The site on the TfoX N-terminal domain-containing protein from Micrococcales posed a problem of mixed chemistry. Its largely helical surface placed aromatic and aliphatic side chains beside carboxylates and arginines, so a binder had to cover nonpolar groups while accommodating charges that are costly to remove from water.

The target sequence was: MDAAGEELADRVRALLTFGGDVEEKRMFGTRAFLVDGHILVGARSGGVLLVRVQEENGAALVTRPGVATAVMGPRTMGTGWLDVSPSATADDEALAFWLDVAREDASGLH

The starting minibinder, of 83 residues, was: SLEERVEKFEKEIRKEIKELMSDPNLTEDDVYRKIFHIRKKIQAFLKKLEKEGVPAEEIEEAFKRLMKLLVRLAIQALPKADQ

The predicted pose of the binder on its target:
């Protein structure tokens, strides 16, 4: 993973401060942050944030500048997995928002 | 009761977001800053509950409930920013 991705991973780690245990795992070009075995977010190469959401929330968010459905190999991903550009997470308030979105939607993925 | 305290907090969150969205000069940065400030208020409230001896399970439930509301309101507010 490049320097931008590593920097994003450091920022994510620093902002995950409340609620359950969070595990980190390395996957192809991604530093994944998991809760109870489920991916919450990932720091990807180029400083792109992977965000797991409920599809209806993702559908509302995917039209925003810098947000697209994630590409994970040849599979078509629904709006439950978003790639969020570095510009959309440039400051800590914006990054914290996306982390909170992911945390809330992980709670709701019962 | 804890339920009444959480309900009061939810009303304040809704009021803050409603007031934010009434600003004709609202920007995305304004929304992010407000959400971050409310997030910090939630954390402080939960720490107070912890100091008062509220069981961890109830604190976790309150956290999930308050964050669910905050995120929903933020998702509604962001499309209107800069328009």
């Amino acid at each position: 993973m490049d320097a931008a991705g590593e920097e994003l991973a450091d920022r994510v780690r620093a902002l995950l401060t409340f609620g359950g245990d969070v595990e980190e795992k390395r996957m192809f070009g991604t530093r994944a942050f998991l809760v109870d075995g489920h991916i919450l977010v990932g720091a990807r190469s180029g400083g792109v944030l992977l965000v797991r959401v409920q599809e209806e929330n993702g559908a509302a968010l995917v039209t925003r500048p810098g947000v697209a459905t994630a590409v994970m190999g040849p599979r078509t991903m629904g709006t439950g997995w978003l790639d969020v550009s570095p510009s959309a997470t440039a400051d800590d308030e914006a990054l914290a928002f996306w982390l909170d979105v992911a945390r809330e939607d992980a709670s709701g993925l019962h | 009761s804890l339920e009444e305290r959480v309900e009061k907090f939810e009303k304040e969150i809704r009021k803050e977001i409603k007031e934010l969205m009434s600003d004709p000069n609202l920007t995305e940065d304004d929304v992010y800053r407000k959400i971050f400030h409310i997030r910090k208020k939630i954390q402080a409230f939960l720490k107070k509950l912890e100091k008062e001896g509220v069981p961890a399970e109830e604190i976790e439930e309150a956290f999930k409930r308050l964050m669910k509301l905050l995120v929903r309101l933020a998702i509604q507010a962001l499309p209107k920013a800069d328009q």

The binder faced the target with its second and third helices. Each variant was made from, and compared with, the best design so far, termed the parent. All structures and changes in binding were computed, not measured.

Predicted binding deteriorated sharply after F63L and L78A, both in helix 3. In the parent, F63 lay against target F18 and R103, and L78 against target R64 and F97. The variant could not be placed reliably. Smaller side chains may have left both patches poorly covered, but neither substitution was isolated.

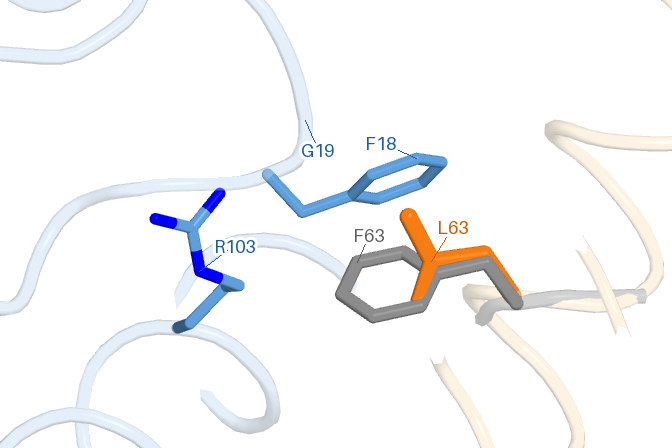
F63L overlaid on the parent's pose near target F18 and R103, with the old side chain gray, the new one orange and target residues blue. In every panel, a dashed line is a polar contact in that particular model; some don't hold up in repeat predictions, and the text doesn't count them.

F63Q alone was predicted to underperform the parent by a wide margin. A neutral amide replaced the ring that had covered target F18 and R103, and no dependable pose emerged. Glutamine probably surrendered that packing without supplying a compensating interaction.

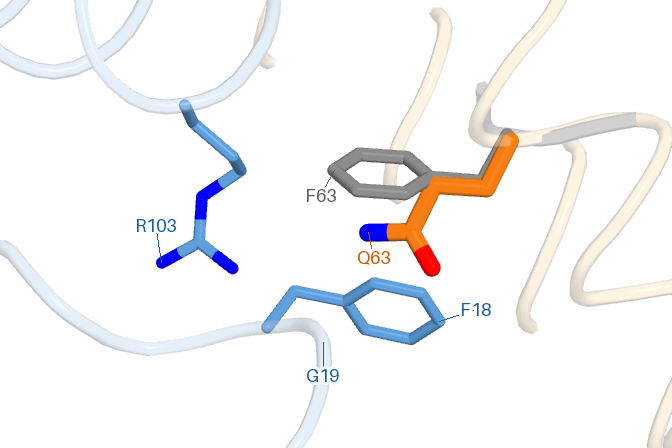
F63Q overlaid on the parent's pose near target F18 and R103.

Relative to the parent, E28L with K64E made a poorer predicted binder. In helix 2, leucine abolished the salt bridge from E28 to target R64. In helix 3, glutamate replaced a lysine that had grazed target E104, putting like charges near each other. Either electrostatic change could have contributed.

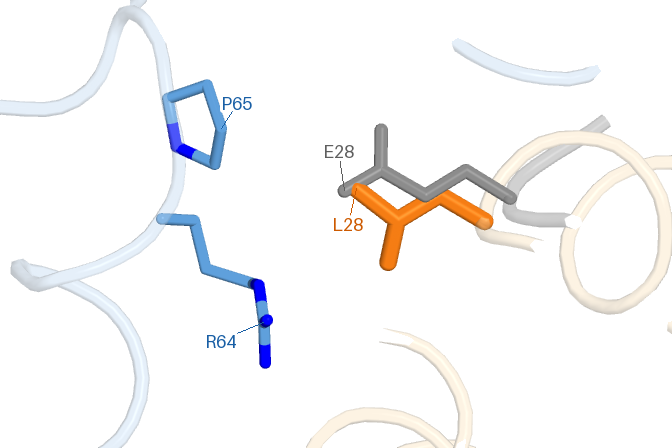
E28L beside target R64 and P65.

Under K68Y and L78I, modelled binding was worse. Both parent residues combined packing with a backbone hydrogen bond, K68 to target E104 and L78 to target R64. A bulky ring or a β-branched side chain may have fitted badly on helix 3, but the pose was too uncertain to tell.

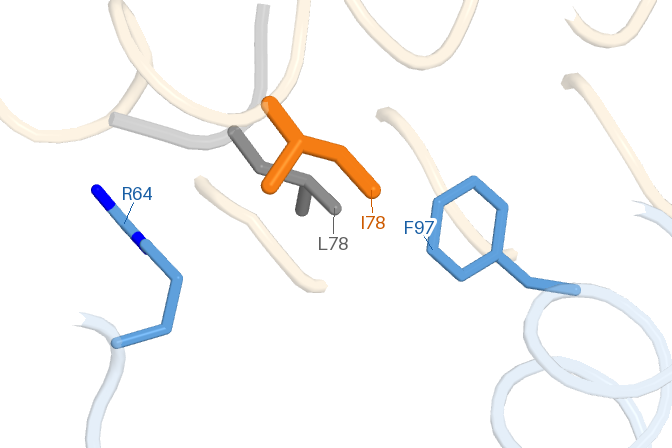
L78I beside target R64 and F97.

Predicted binding improved after Y32L, which was carried forward. This helix 2 tyrosine had hydrogen-bonded to target R64 and rested on E93, A94 and F97. Leucine kept only the nonpolar partners, A94 and F97, while binder F36 gained contacts with target L15 and D92. The smaller residue may have let the helix settle more favorably.

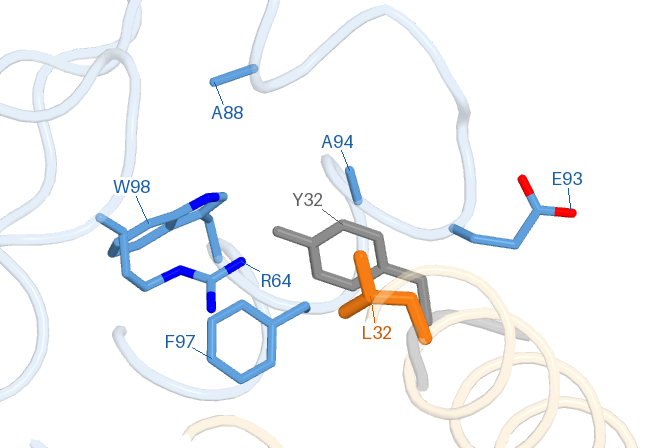
Y32L among target R64, E93, A94 and F97.

L78F fell far short of the new parent in the predictions. Phenylalanine still met target R64 and F97, but binder I75 exchanged target V101 for N57, and binder F36 lost target L15. The larger ring apparently disturbed packing beyond its own position.

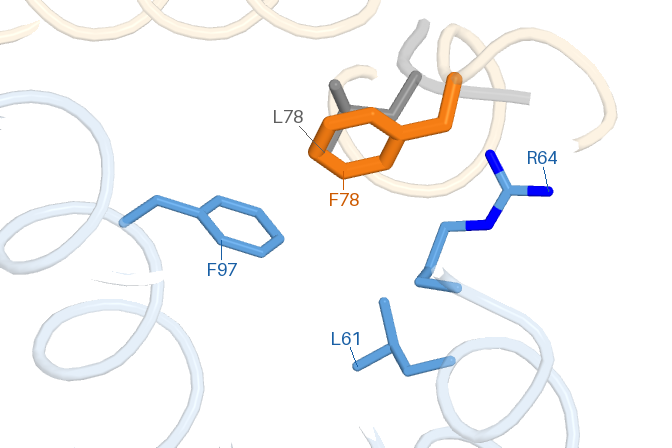
L78F beside target L61, R64 and F97.

L32V yielded a much poorer predicted binder than the parent. Leucine had reached target A94 and F97, whereas the valine variant had no trustworthy pose. Valine is shorter and less favorable in helices, and may have been unable to reach this patch.

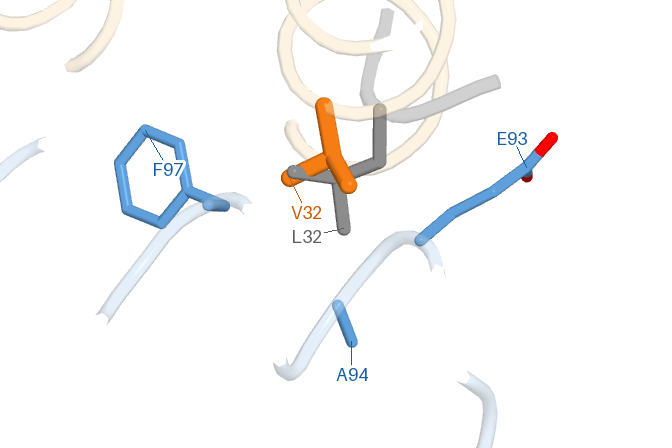
L32V near target E93, A94 and F97.

With L70K and V71N, computed binding was far better, and both helix 3 substitutions were kept. L70 had made no stable contact, but lysine formed a salt bridge with target D100. V71 had rested on target D100, V101 and E104; asparagine retained V101 and hydrogen-bonded to the D100 backbone and to E104. Binder R72 also engaged target N57 and E104. Polar partners seemed to suit this acidic stretch, although the credit could not be divided between the substitutions.

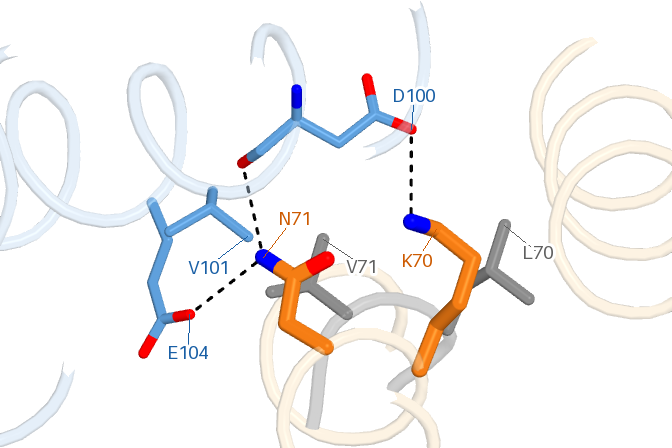
L70K and V71N beside target D100, V101 and E104.

Predicted binding remained comparable after D29F and E60T, so the parent was retained. In helix 2, phenylalanine removed a negative charge near target D91 and lay against D91 and E93, but binder R72 lost its polar contacts and binder R33 left target E93. These effects may have cancelled. Binder position 60 had no lasting contact in either form.

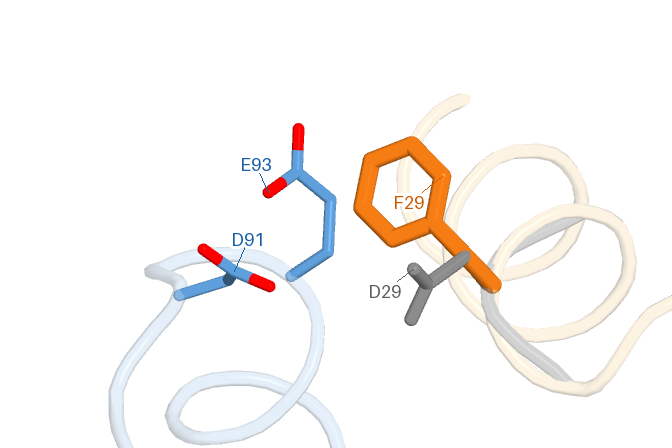
D29F beside target D91 and E93.

F63R was predicted to outperform the parent and was adopted. Aromatic packing on target F18 and R103 gave way to a salt bridge with target E104, despite the nearby positive charge of R103. Binder M67 gained contact with E104, while binder N71 and R72 lost their polar links to it. Unlike glutamine, arginine offered a charge pair, which plausibly repaid the lost packing.

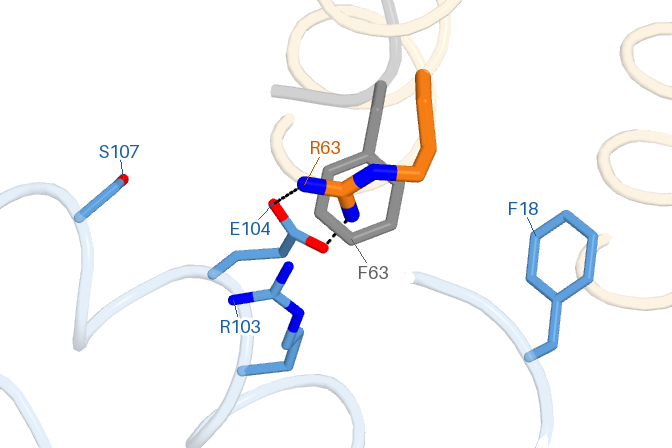
F63R among target F18, R103, E104 and S107.

Against this parent, R39L produced a far poorer predicted binder. From helix 2, R39 had lain along target A96 and D100 and formed a salt bridge with the latter. Leucine could not supply that charge, which may explain why no convincing pose was found.

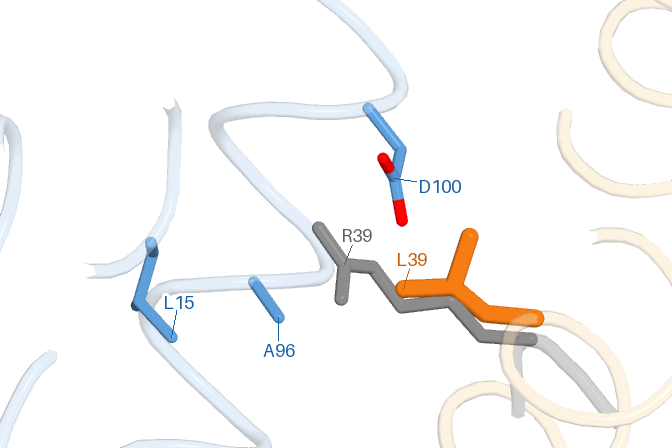
R39L near target L15, A96 and D100.

Under R63Y, binding was expected to be worse. Tyrosine leaned on target R103 but forfeited the salt bridge to target E104, which also lost contact with binder M67. A restored hydrogen bond from binder N71 to E104 apparently did not make up the difference, again suggesting that the charge pair mattered.

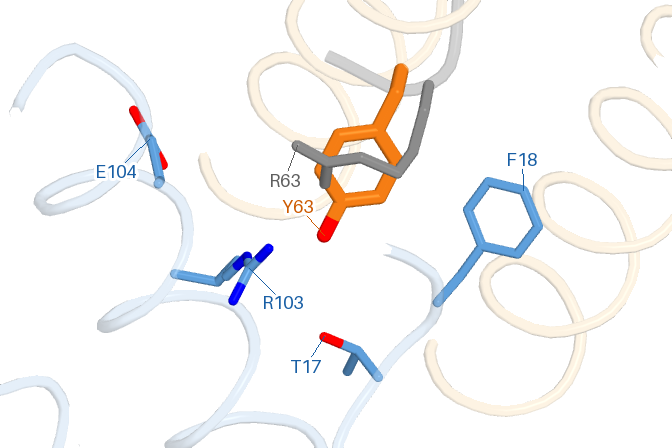
R63Y among target F18, R103 and E104.

Modelled binding deteriorated greatly after F36D. The helix 2 ring had covered target E93 and A96. Aspartate lost A96 and brought a carboxylate close to E93, while binder R39 lost its packing on target A96 and D100. Repulsion and reduced burial probably acted together.

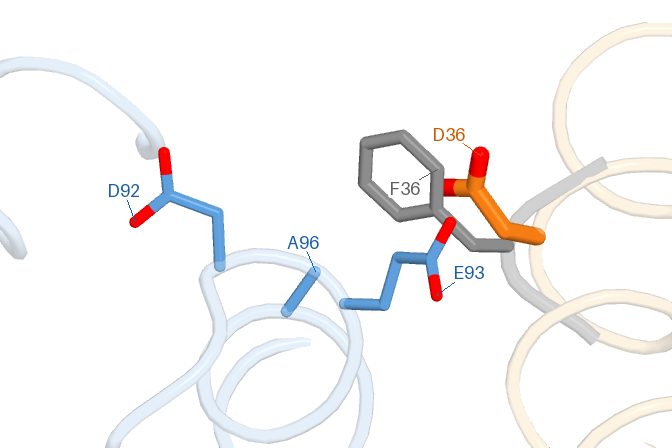
F36D beside target D92, E93 and A96.

Q43G with L46K roughly matched the parent in the predictions and was not adopted. By this stage Q43 only brushed target F18, and L46 had no persistent partner. Neither replacement engaged the target, consistent with this part of helix 2 being peripheral.

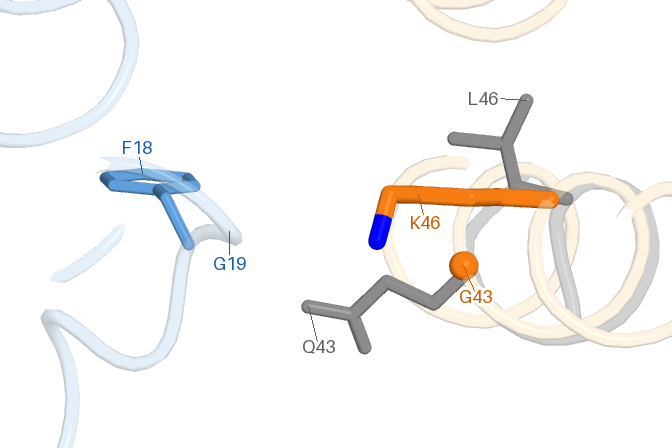
Q43G and L46K near target F18 and G19.

L32F with Q43E gave a roughly equivalent predicted binder, leaving the parent in place. Phenylalanine preserved the contacts with target A94 and F97 and added E93, while glutamate only skimmed target T17. Binder position 32 thus appeared to tolerate a nonpolar ring, at least in this pairing.

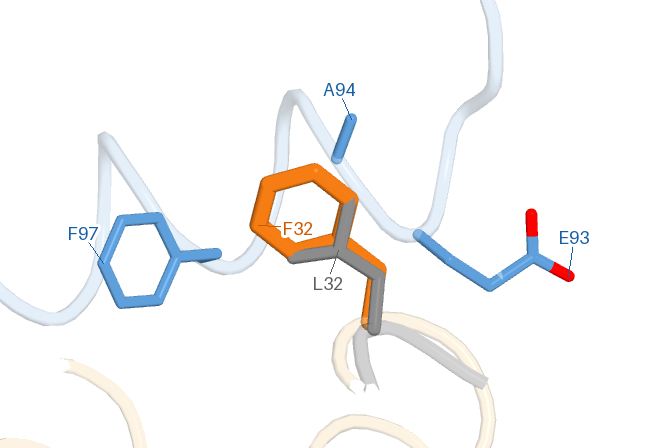
L32F beside target E93, A94 and F97.

Under L32N and N71W, predicted binding was much worse. One substitution put an amide where leucine had covered target A94 and F97; the other put a bulky indole where asparagine had hydrogen-bonded to the backbone of target D100. Either could have been disruptive, and the variant's pose remained unresolved.

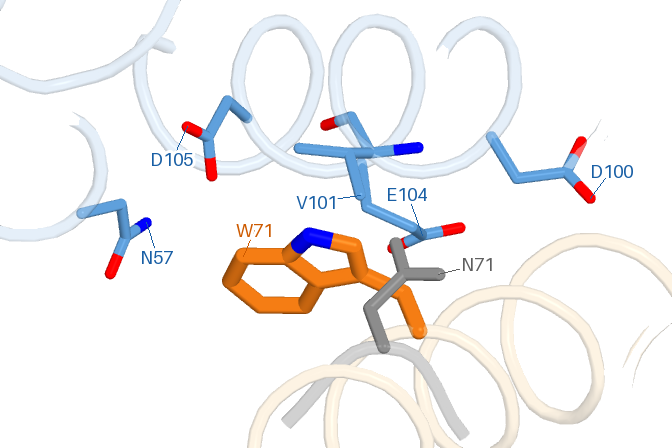
N71W among target N57, D100, V101 and E104.

Computed binding deteriorated markedly after R39I. As with leucine, the charge that paired with target D100 was removed and no reliable complex was obtained. The agreement suggested that nonpolar bulk could not replace arginine here.

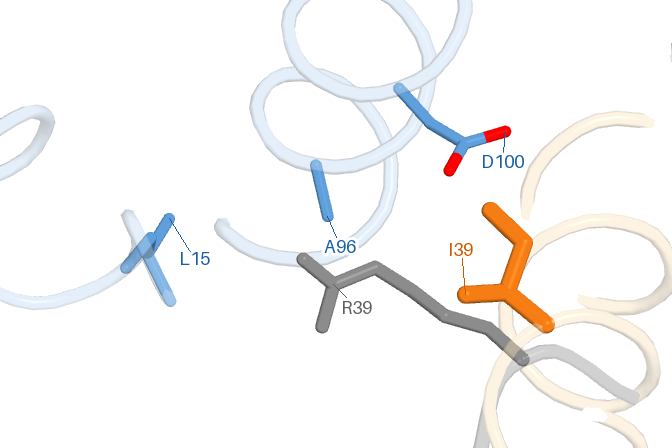
R39I near target L15, A96 and D100.

L46A was predicted to perform about as well as the parent and was not kept. Neither leucine nor alanine held a contact with the target, so trimming this helix 2 side chain presumably cost little.

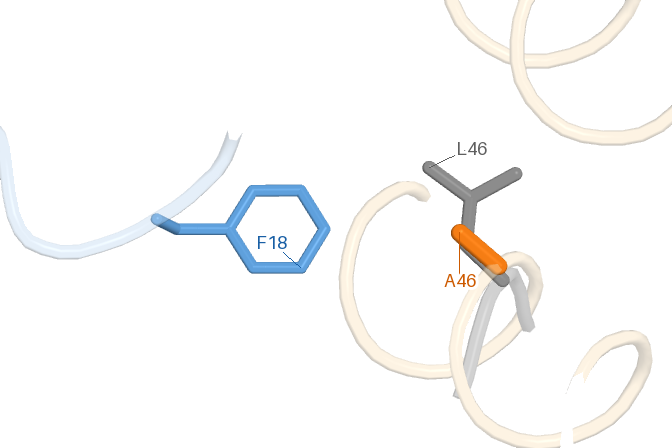
L46A near target F18.

The best design carried Y32L, F63R, L70K and V71N. It had a confidently modelled interface and was predicted to bind far better than the starting design.

Its sequence was: SLEERVEKFEKEIRKEIKELMSDPNLTEDDVLRKIFHIRKKIQAFLKKLEKEGVPAEEIEEARKRLMKLKNRLAIQALPKADQ

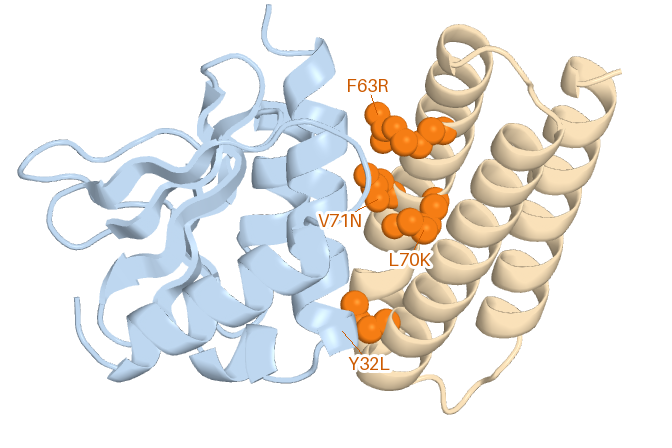
The final complex, with the target pale blue, the binder pale orange and side chains that differ from the start as orange spheres.

Overall, the predictions favored nonpolar packing around target F97, bordered by positive and hydrogen-bonding groups facing target D100 and E104. Binder L32, A74, I75 and L78 surrounded F97, and binder F36 covered target E93 and A96. Fit mattered as well as hydrophobicity: leucine served better than tyrosine or valine at position 32, and better than phenylalanine at 78. Along the acidic stretch, the favored binder paired R39 and K70 with D100 and R63 with E104, while N71 offered a small amide to the D100 backbone. It also kept E28 opposite target R64.

The predictions disfavored aliphatic residues at binder position 39, a carboxylate at 36, and a side chain at 63 that offered neither aromatic packing nor positive charge. Positions 43 and 46 accepted the substitutions tried with little predicted effect.